Engineer: The target is the flagellar protein FliJ, from bacteria: MAPKFSLQTVLDVRHSKVEALEIEMGKLQLAQQEKIALEETLQRLKFNLFDQLQDQMVGDMDLVLIEQLRGNIDQVEEGIQITRQVIEELGKRIEAKRRELVAARQDEETLDILKRKEQDRFAAEMRRKENNLQDDLYISRIYRMRNQSV

The starting binder is a nanobody: QVQLVESGGGLVQAGGSLRLSCAASGFTFSDSLMGWYRQAPGKEREFVAAIYVIFGFTYYADSVKGRFTISRDNAKNTVYLQMNSLKPEDTAVYYCAVKRLPKTPGRRGKKYWGQGTQVTVSS

Backbone model:
Amino acid sequence: MAPKFSLQTVLDVRHSKVEALEIEMGKLQLAQQEKIALEETLQRLKFNLFDQLQDQMVGDMDLVLIEQLRGNIDQVEEGIQITRQVIEELGKRIEAKRRELVAARQDEETLDILKRKEQDRFAAEMRRKENNLQDDLYISRIYRMRNQSV
Amino acid sequence: QVQLVESGGGLVQAGGSLRLSCAASGFTFSDSLMGWYRQAPGKEREFVAAIYVIFGFTYYADSVKGRFTISRDNAKNTVYLQMNSLKPEDTAVYYCAVKRLPKTPGRRGKKYWGQGTQVTVSS
């Protein structure tokens, strides 16, 4: 049986840190995607409000309606700018989390490499012990056979 | 598979009130311009009220301003038309309509209609 990796507890902690960072980053990415979709919807709303300024959706156009549509466009543009700010802030948080995740993955990989080296050393030692045993049995068998030719 | 199901129509005396409902399905409710149109016998269909669902921006025909109120309930994907101070001239079949906001700038969205609900205002 191969022995346990001498740093297995540390490897387990580093793996858990990687998993936690992946989950946090995923939550931030989902939040950002929701805000991106909101901005896309607000942009479509803005275009439709402009179309109404030029168009038939409300029937006869008058000055009060034109001013209302212009005010609504201004409100939507403000909403777009606020949404863009939130997207940018989430982007900064995602980038910071990505850097943490890269570092955590590198720490985990370093231990994975060490674990593989320990496993390879153990396997090589077991092959040497098995070869030595077989050599001993072969020599003993050859020696016994030669003493019988008598 | 846009579906609009109107309800709430009926017979009412002049000065009375009715509330129409339009339950929507088959599209993203927040991504729409929804409204009410009406058609009296022998007349062309005319605009009554509309709402941009995401921001709640409302628009009204001059003939109904101050008497009718359009609103929405996002949880129920439903648009309402509260009609107060009803007049015999409001008698018509009322249709719910929706126009989805197109994904591509400059493209006009397709307009979809409900089956209509009768409103009759007696003198």

Analyst: Every structure and binding outcome here is computed rather than measured.

Engineer: Determine whether predicted binding rises after P105->D in the nanobody, numbering sequentially along each chain.

Analyst: No, it falls against the starting design, our reference. P105 in CDR3 rests against the target's F47, and with aspartate there, no reliable complex emerges. A carboxylate is probably a poor partner for that aromatic ring.

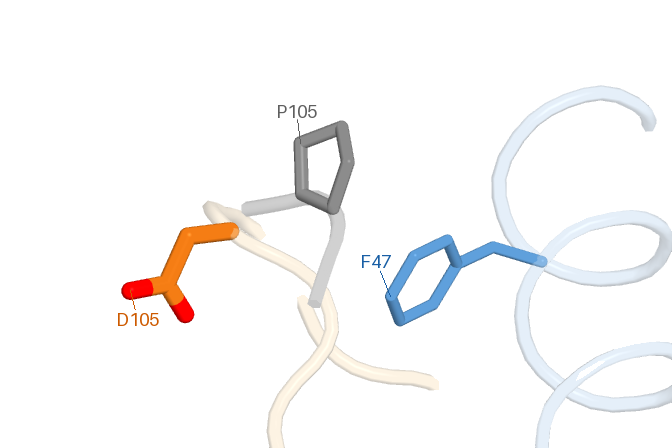
P105->D beside target F47, with the old side chain gray, the new one orange and target residues blue. Throughout, dashed lines are the polar contacts of just the one model drawn; the discussion ignores those that don't recur across predictions.

Engineer: Up, down or flat: how does D31->H + Y52->F + P105->A + R108->I affect predicted binding?

Analyst: Down. In the reference, CDR1's D31 hydrogen-bonds to target T41 and forms a salt bridge with R44. CDR2's Y52 hydrogen-bonds to target Q52, while in CDR3, P105 meets target F47 and R108 pairs with D55. The edits remove both charges, the hydroxyl and the proline ring. The variant's placement is uncertain, and no single edit can be blamed.

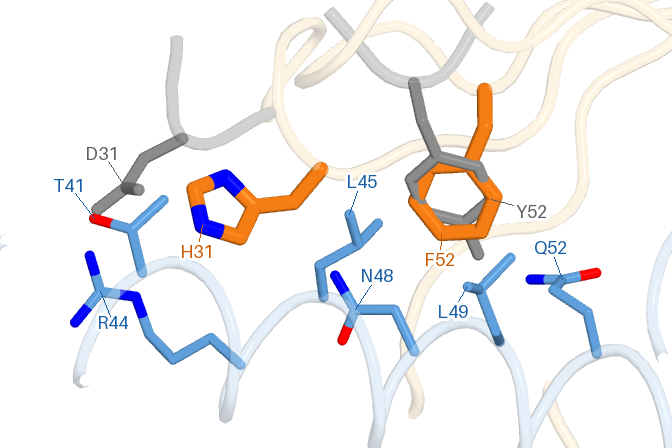
Y52->F and D31->H with target T41, R44, L45, N48, L49 and Q52.

Engineer: Can I order F57->L without worrying about losing binding?

Analyst: No, binding is predicted to drop. F57 in CDR2 lies against target L49, N72, Q75 and V76. Leucine is also hydrophobic, but gives no dependable binding mode. Spanning that patch may take a broad, flat ring.

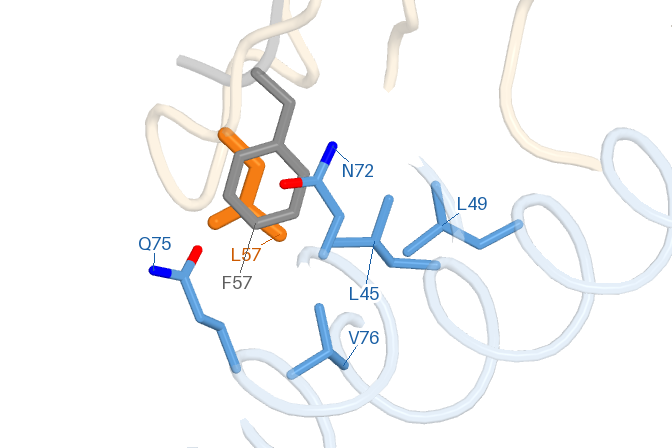
F57->L among target L45, L49, N72, Q75 and V76.

Engineer: Can L33->D + Y52->R + I54->G + Y59->V out-bind the reference?

Analyst: No, it is predicted to fall short. CDR1's L33 only grazes target Q52, but the CDR2 residues do more: Y52 covers target L45 and L49, I54 meets T41, and Y59 covers L65, Q68 and L69. The variant has no convincing fit. Adding charges and stripping bulk probably suits this leucine-rich surface poorly, though the edits can't be separated.

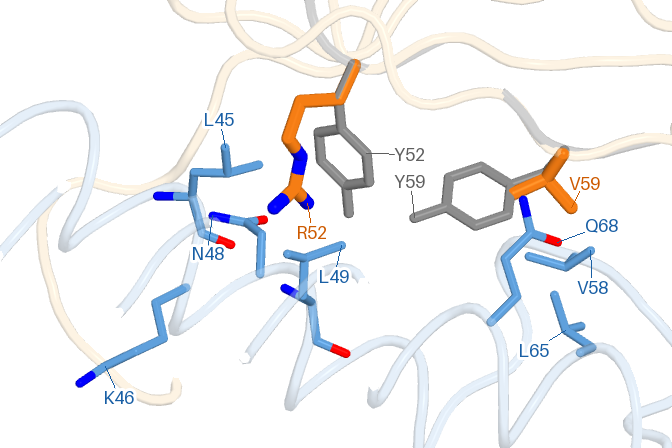
Y52->R and Y59->V laid onto the reference's pose, near target L45, N48, L49, L65 and Q68.

Engineer: Determine whether predicted binding rises after Y52->F alone.

Analyst: No, it falls. The binder's Y52 sits against target L45, N48, L49 and Q52, and hydrogen-bonds to Q52. Phenylalanine keeps the ring and loses only the hydroxyl, yet the complex becomes uncertain. That suggests the hydrogen bond helps anchor CDR2.

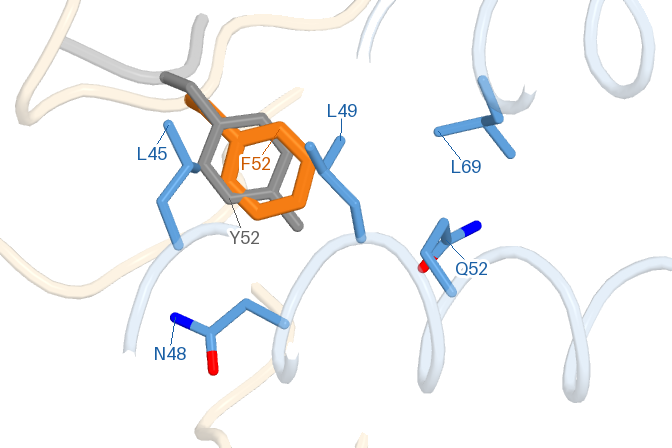
Y52->F with target L45, N48, L49 and Q52.

Engineer: Up, down or flat for Y59->R?

Analyst: Down, in the prediction. The binder's Y59 lays its ring on target L65, Q68 and L69 and hydrogen-bonds to N72. With arginine, the nanobody finds no clear seat. A flexible, charged side chain likely covers those leucines less well than a ring.

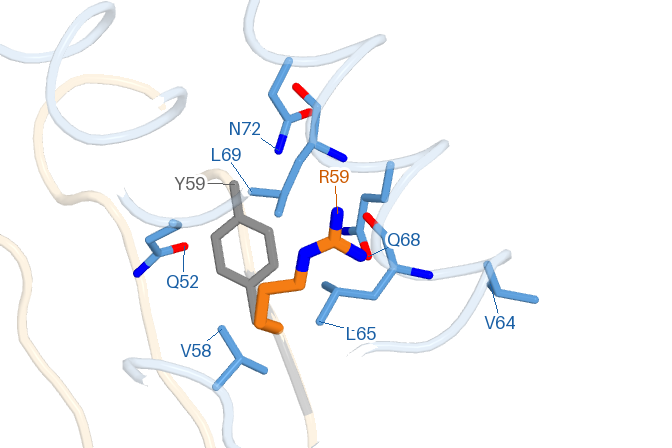
Y59->R laid onto the reference's pose, near target L65, Q68, L69 and N72.

Engineer: Can I order F55->M without risking binding?

Analyst: Yes, binding is predicted to improve greatly. F55 in CDR2 contacts target L42, L45 and V76. Methionine keeps both leucines and meets Q75 in place of V76. The binder's F57 also gains target L45, and its L101 gains R44. A flexible hydrophobic chain may fit between these helical residues more easily, letting its neighbours settle in. This becomes the reference.

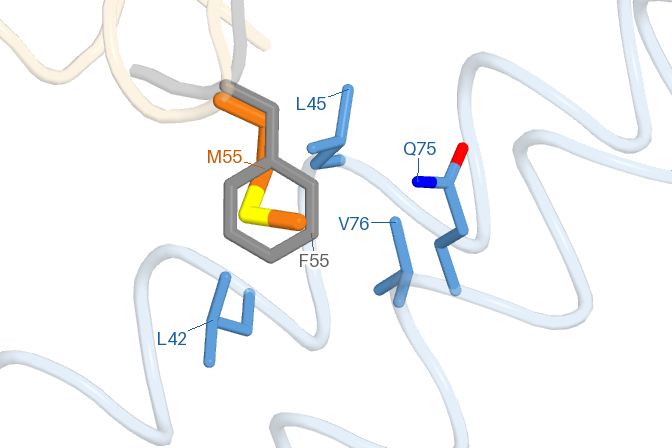
F55->M with target L42, L45, Q75 and V76.

Engineer: Can L33->K + Y52->W + T58->L + L101->V out-bind that?

Analyst: No, it is predicted to fall far short, with no trustworthy arrangement. The binder's L33 merely brushes target N48, and T58 bonds to Q68 through its backbone. Y52 now hydrogen-bonds to target N48 and Q52, while CDR3's L101 lies against R44, L45 and N48. Tryptophan is bulkier and lacks the hydroxyl, and valine has less reach. Either could hurt, but neither is isolated.

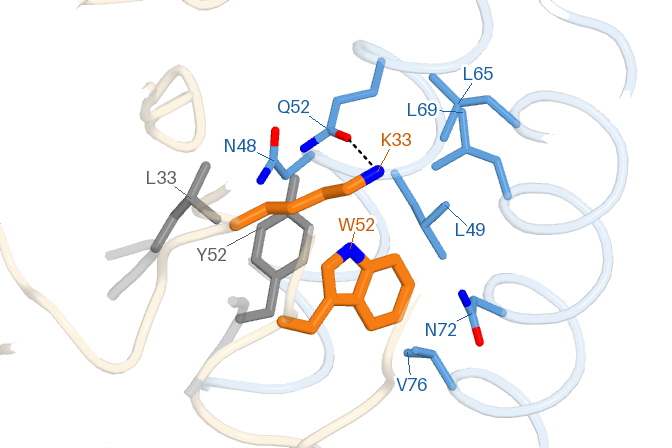
Y52->W and L33->K near target N48, L49 and Q52.

Engineer: Determine whether predicted binding rises after F57->I + L101->V.

Analyst: No, it falls sharply, and the docking is unresolved. The binder's F57 and L101 both contact target L45, with F57 extending to L49, N72, Q75 and V76. Smaller, beta-branched replacements may leave gaps. That fits the loss with F57->L, though the valine could contribute too.

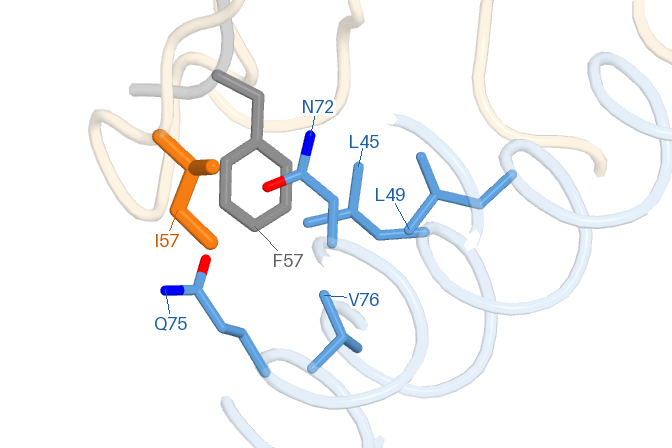
F57->I among target L45, L49, N72, Q75 and V76.

Engineer: Up, down or flat for Y59->F?

Analyst: Flat, as modelled. The binder loses its hydrogen bond to target N72, but the ring stays on L65, Q68 and L69. Unlike at position 52, the hydroxyl seems dispensable. The reference keeps Y59.

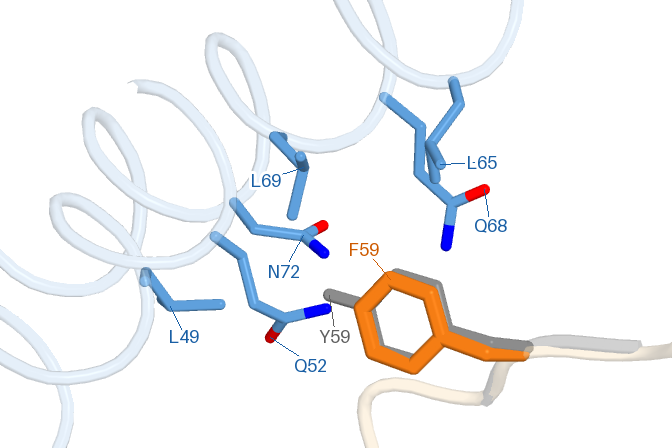
Y59->F with target L65, Q68, L69 and N72.

Engineer: Can I order F57->E + T58->P without losing binding?

Analyst: No, expect a steep drop, with no well-defined complex. Glutamate puts a charge where the binder's F57 covers target L45, L49 and V76. Proline restricts the backbone and removes its amide hydrogen, where T58 makes a backbone bond to target Q68. Both are plausible causes.

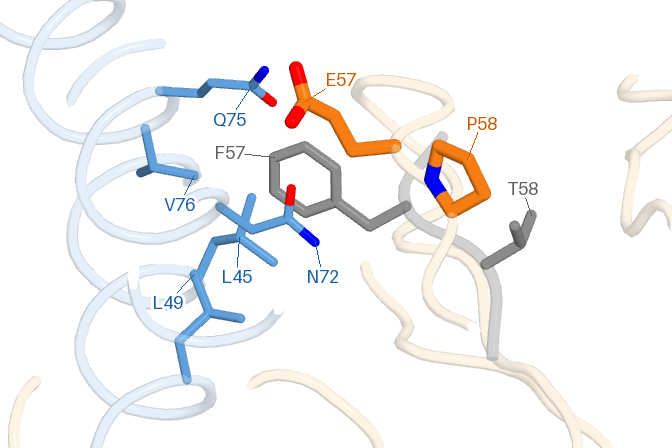
F57->E and T58->P near target L45, L49, N72, Q75 and V76.

Engineer: Can D31->R out-bind the reference?

Analyst: No, it is predicted to fall far short. The binder's D31 touches target T41 and forms a salt bridge with R44. Arginine gives up that pairing and brings a like charge near R44, which may be why no credible fit appears in this setting.

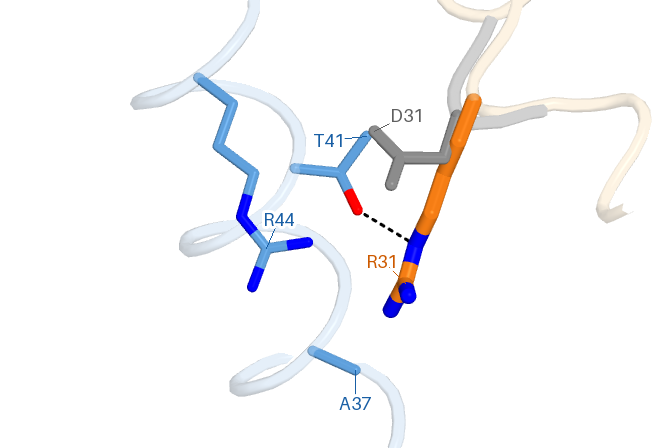
D31->R near target A37, T41 and R44.

Engineer: Determine whether predicted binding rises after Y59->F + P102->G.

Analyst: Yes, it rises. The binder's F59 loses the bond to target N72, keeps L65, Q68 and L69, and adds Q52. In CDR3, G102 only skims target R44 and N48, as proline did, and Y52 loses its bond to N48. The contacts don't explain the gain well. Since Y59->F alone ties, the glycine or the combination seems responsible, perhaps by loosening the loop. Both edits enter the reference.

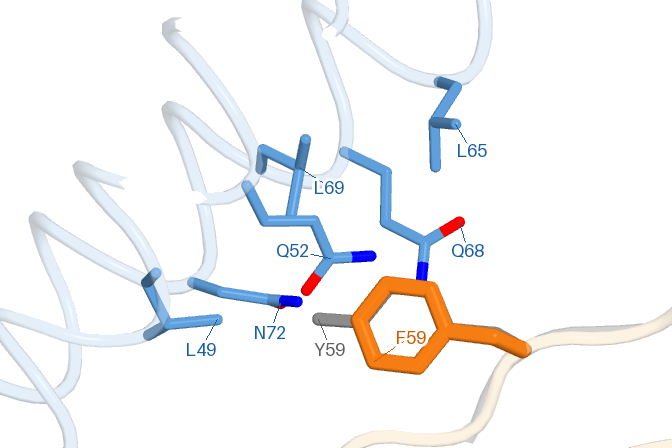
Y59->F with target Q52, L65, Q68, L69 and N72.

Engineer: Up, down or flat for D31->R + I54->V + R100->E + P105->R?

Analyst: Up, in the prediction, and all of them carry forward. The binder's R31 is close to the like-charged target R44, but forms a salt bridge with E40 and hydrogen-bonds to T41 and the backbone of A37. V54 keeps target T41, L42 and L45 while losing L38. Position 100, in CDR3, has no lasting target contact before or after.

R105 keeps target F47 and adds F50, a salt bridge with D51 and a hydrogen bond to Q54. Arginine's long chain can lie along rings while its tip reaches an acid. The binder's L101 also gains a backbone bond to target R44, and Y52 stops resting on N48. No edit earns the credit alone, and since D31->R by itself loses heavily, its effect apparently depends on the other changes.

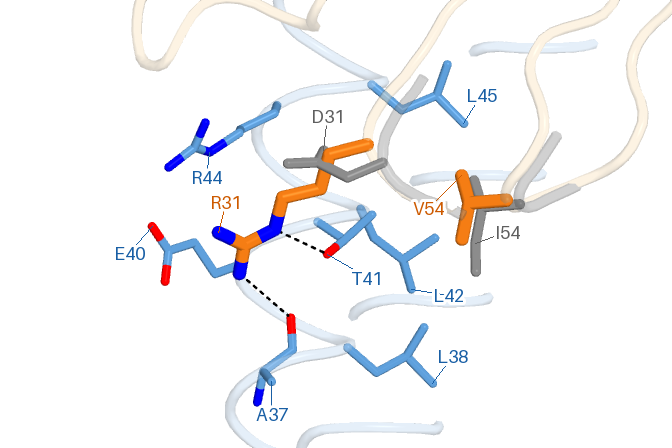
D31->R and I54->V with target A37, L38, E40, T41, L42, R44 and L45.

Engineer: On this reference, can I order Y52->F without losing binding?

Analyst: No, binding is predicted to drop heavily. The binder's Y52 still covers target L45 and L49 and hydrogen-bonds to Q52. Without the hydroxyl, the placement again becomes doubtful, suggesting that the other changes don't replace this anchor.

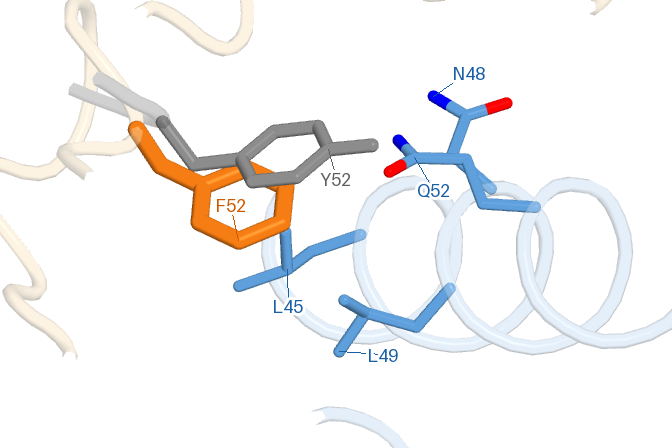
Y52->F with target L45, N48, L49 and Q52.

Engineer: Which design comes out best overall?

Analyst: The one carrying D31->R + I54->V + F55->M + Y59->F + R100->E + P102->G + P105->R. Its modelled interface is confident, and it is predicted to bind far better than the start.

Its sequence is: QVQLVESGGGLVQAGGSLRLSCAASGFTFSRSLMGWYRQAPGKEREFVAAIYVVMGFTFYADSVKGRFTISRDNAKNTVYLQMNSLKPEDTAVYYCAVKELGKTRGRRGKKYWGQGTQVTVSS

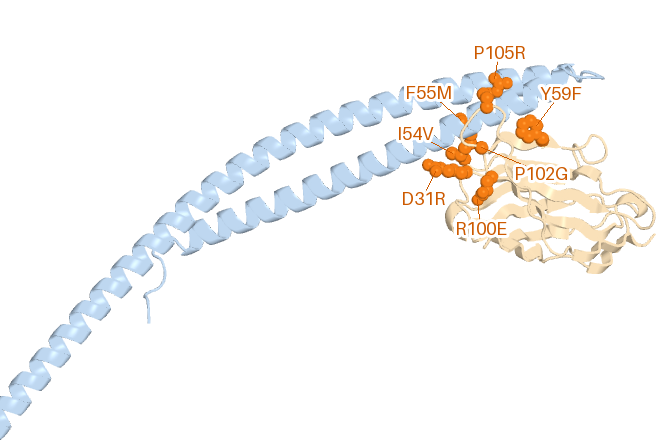
The final complex, with the target pale blue, the binder pale orange and side chains that differ from the start as orange spheres.

Engineer: What does this target want from a binder?

Analyst: The predictions favor a hydrophobic CDR2 over the target's helical patch of L42, L45, L49, L65, L69 and V76. In the binder, that means flexible methionine at 55, phenylalanine at 57, a ring at 59 with or without a hydroxyl, and valine or isoleucine at 54. Position 52 favors tyrosine, whose hydroxyl reaches target Q52.

Around that core, the best design sets L101 against target R44, L45 and N48, and bonds to Q68 and N48 through the backbones of T58 and G102. Its arginines meet the target's acids: R31 with E40, R105 with D51, and R108 with D51 and D55. The support for R31 and R105 comes only from a combined change.

The predictions argue against removing the binder's hydroxyl at 52, shrinking the ring at 57, putting charges on the leucine patch, placing aspartate at 105, or reversing the charge at 31 on its own.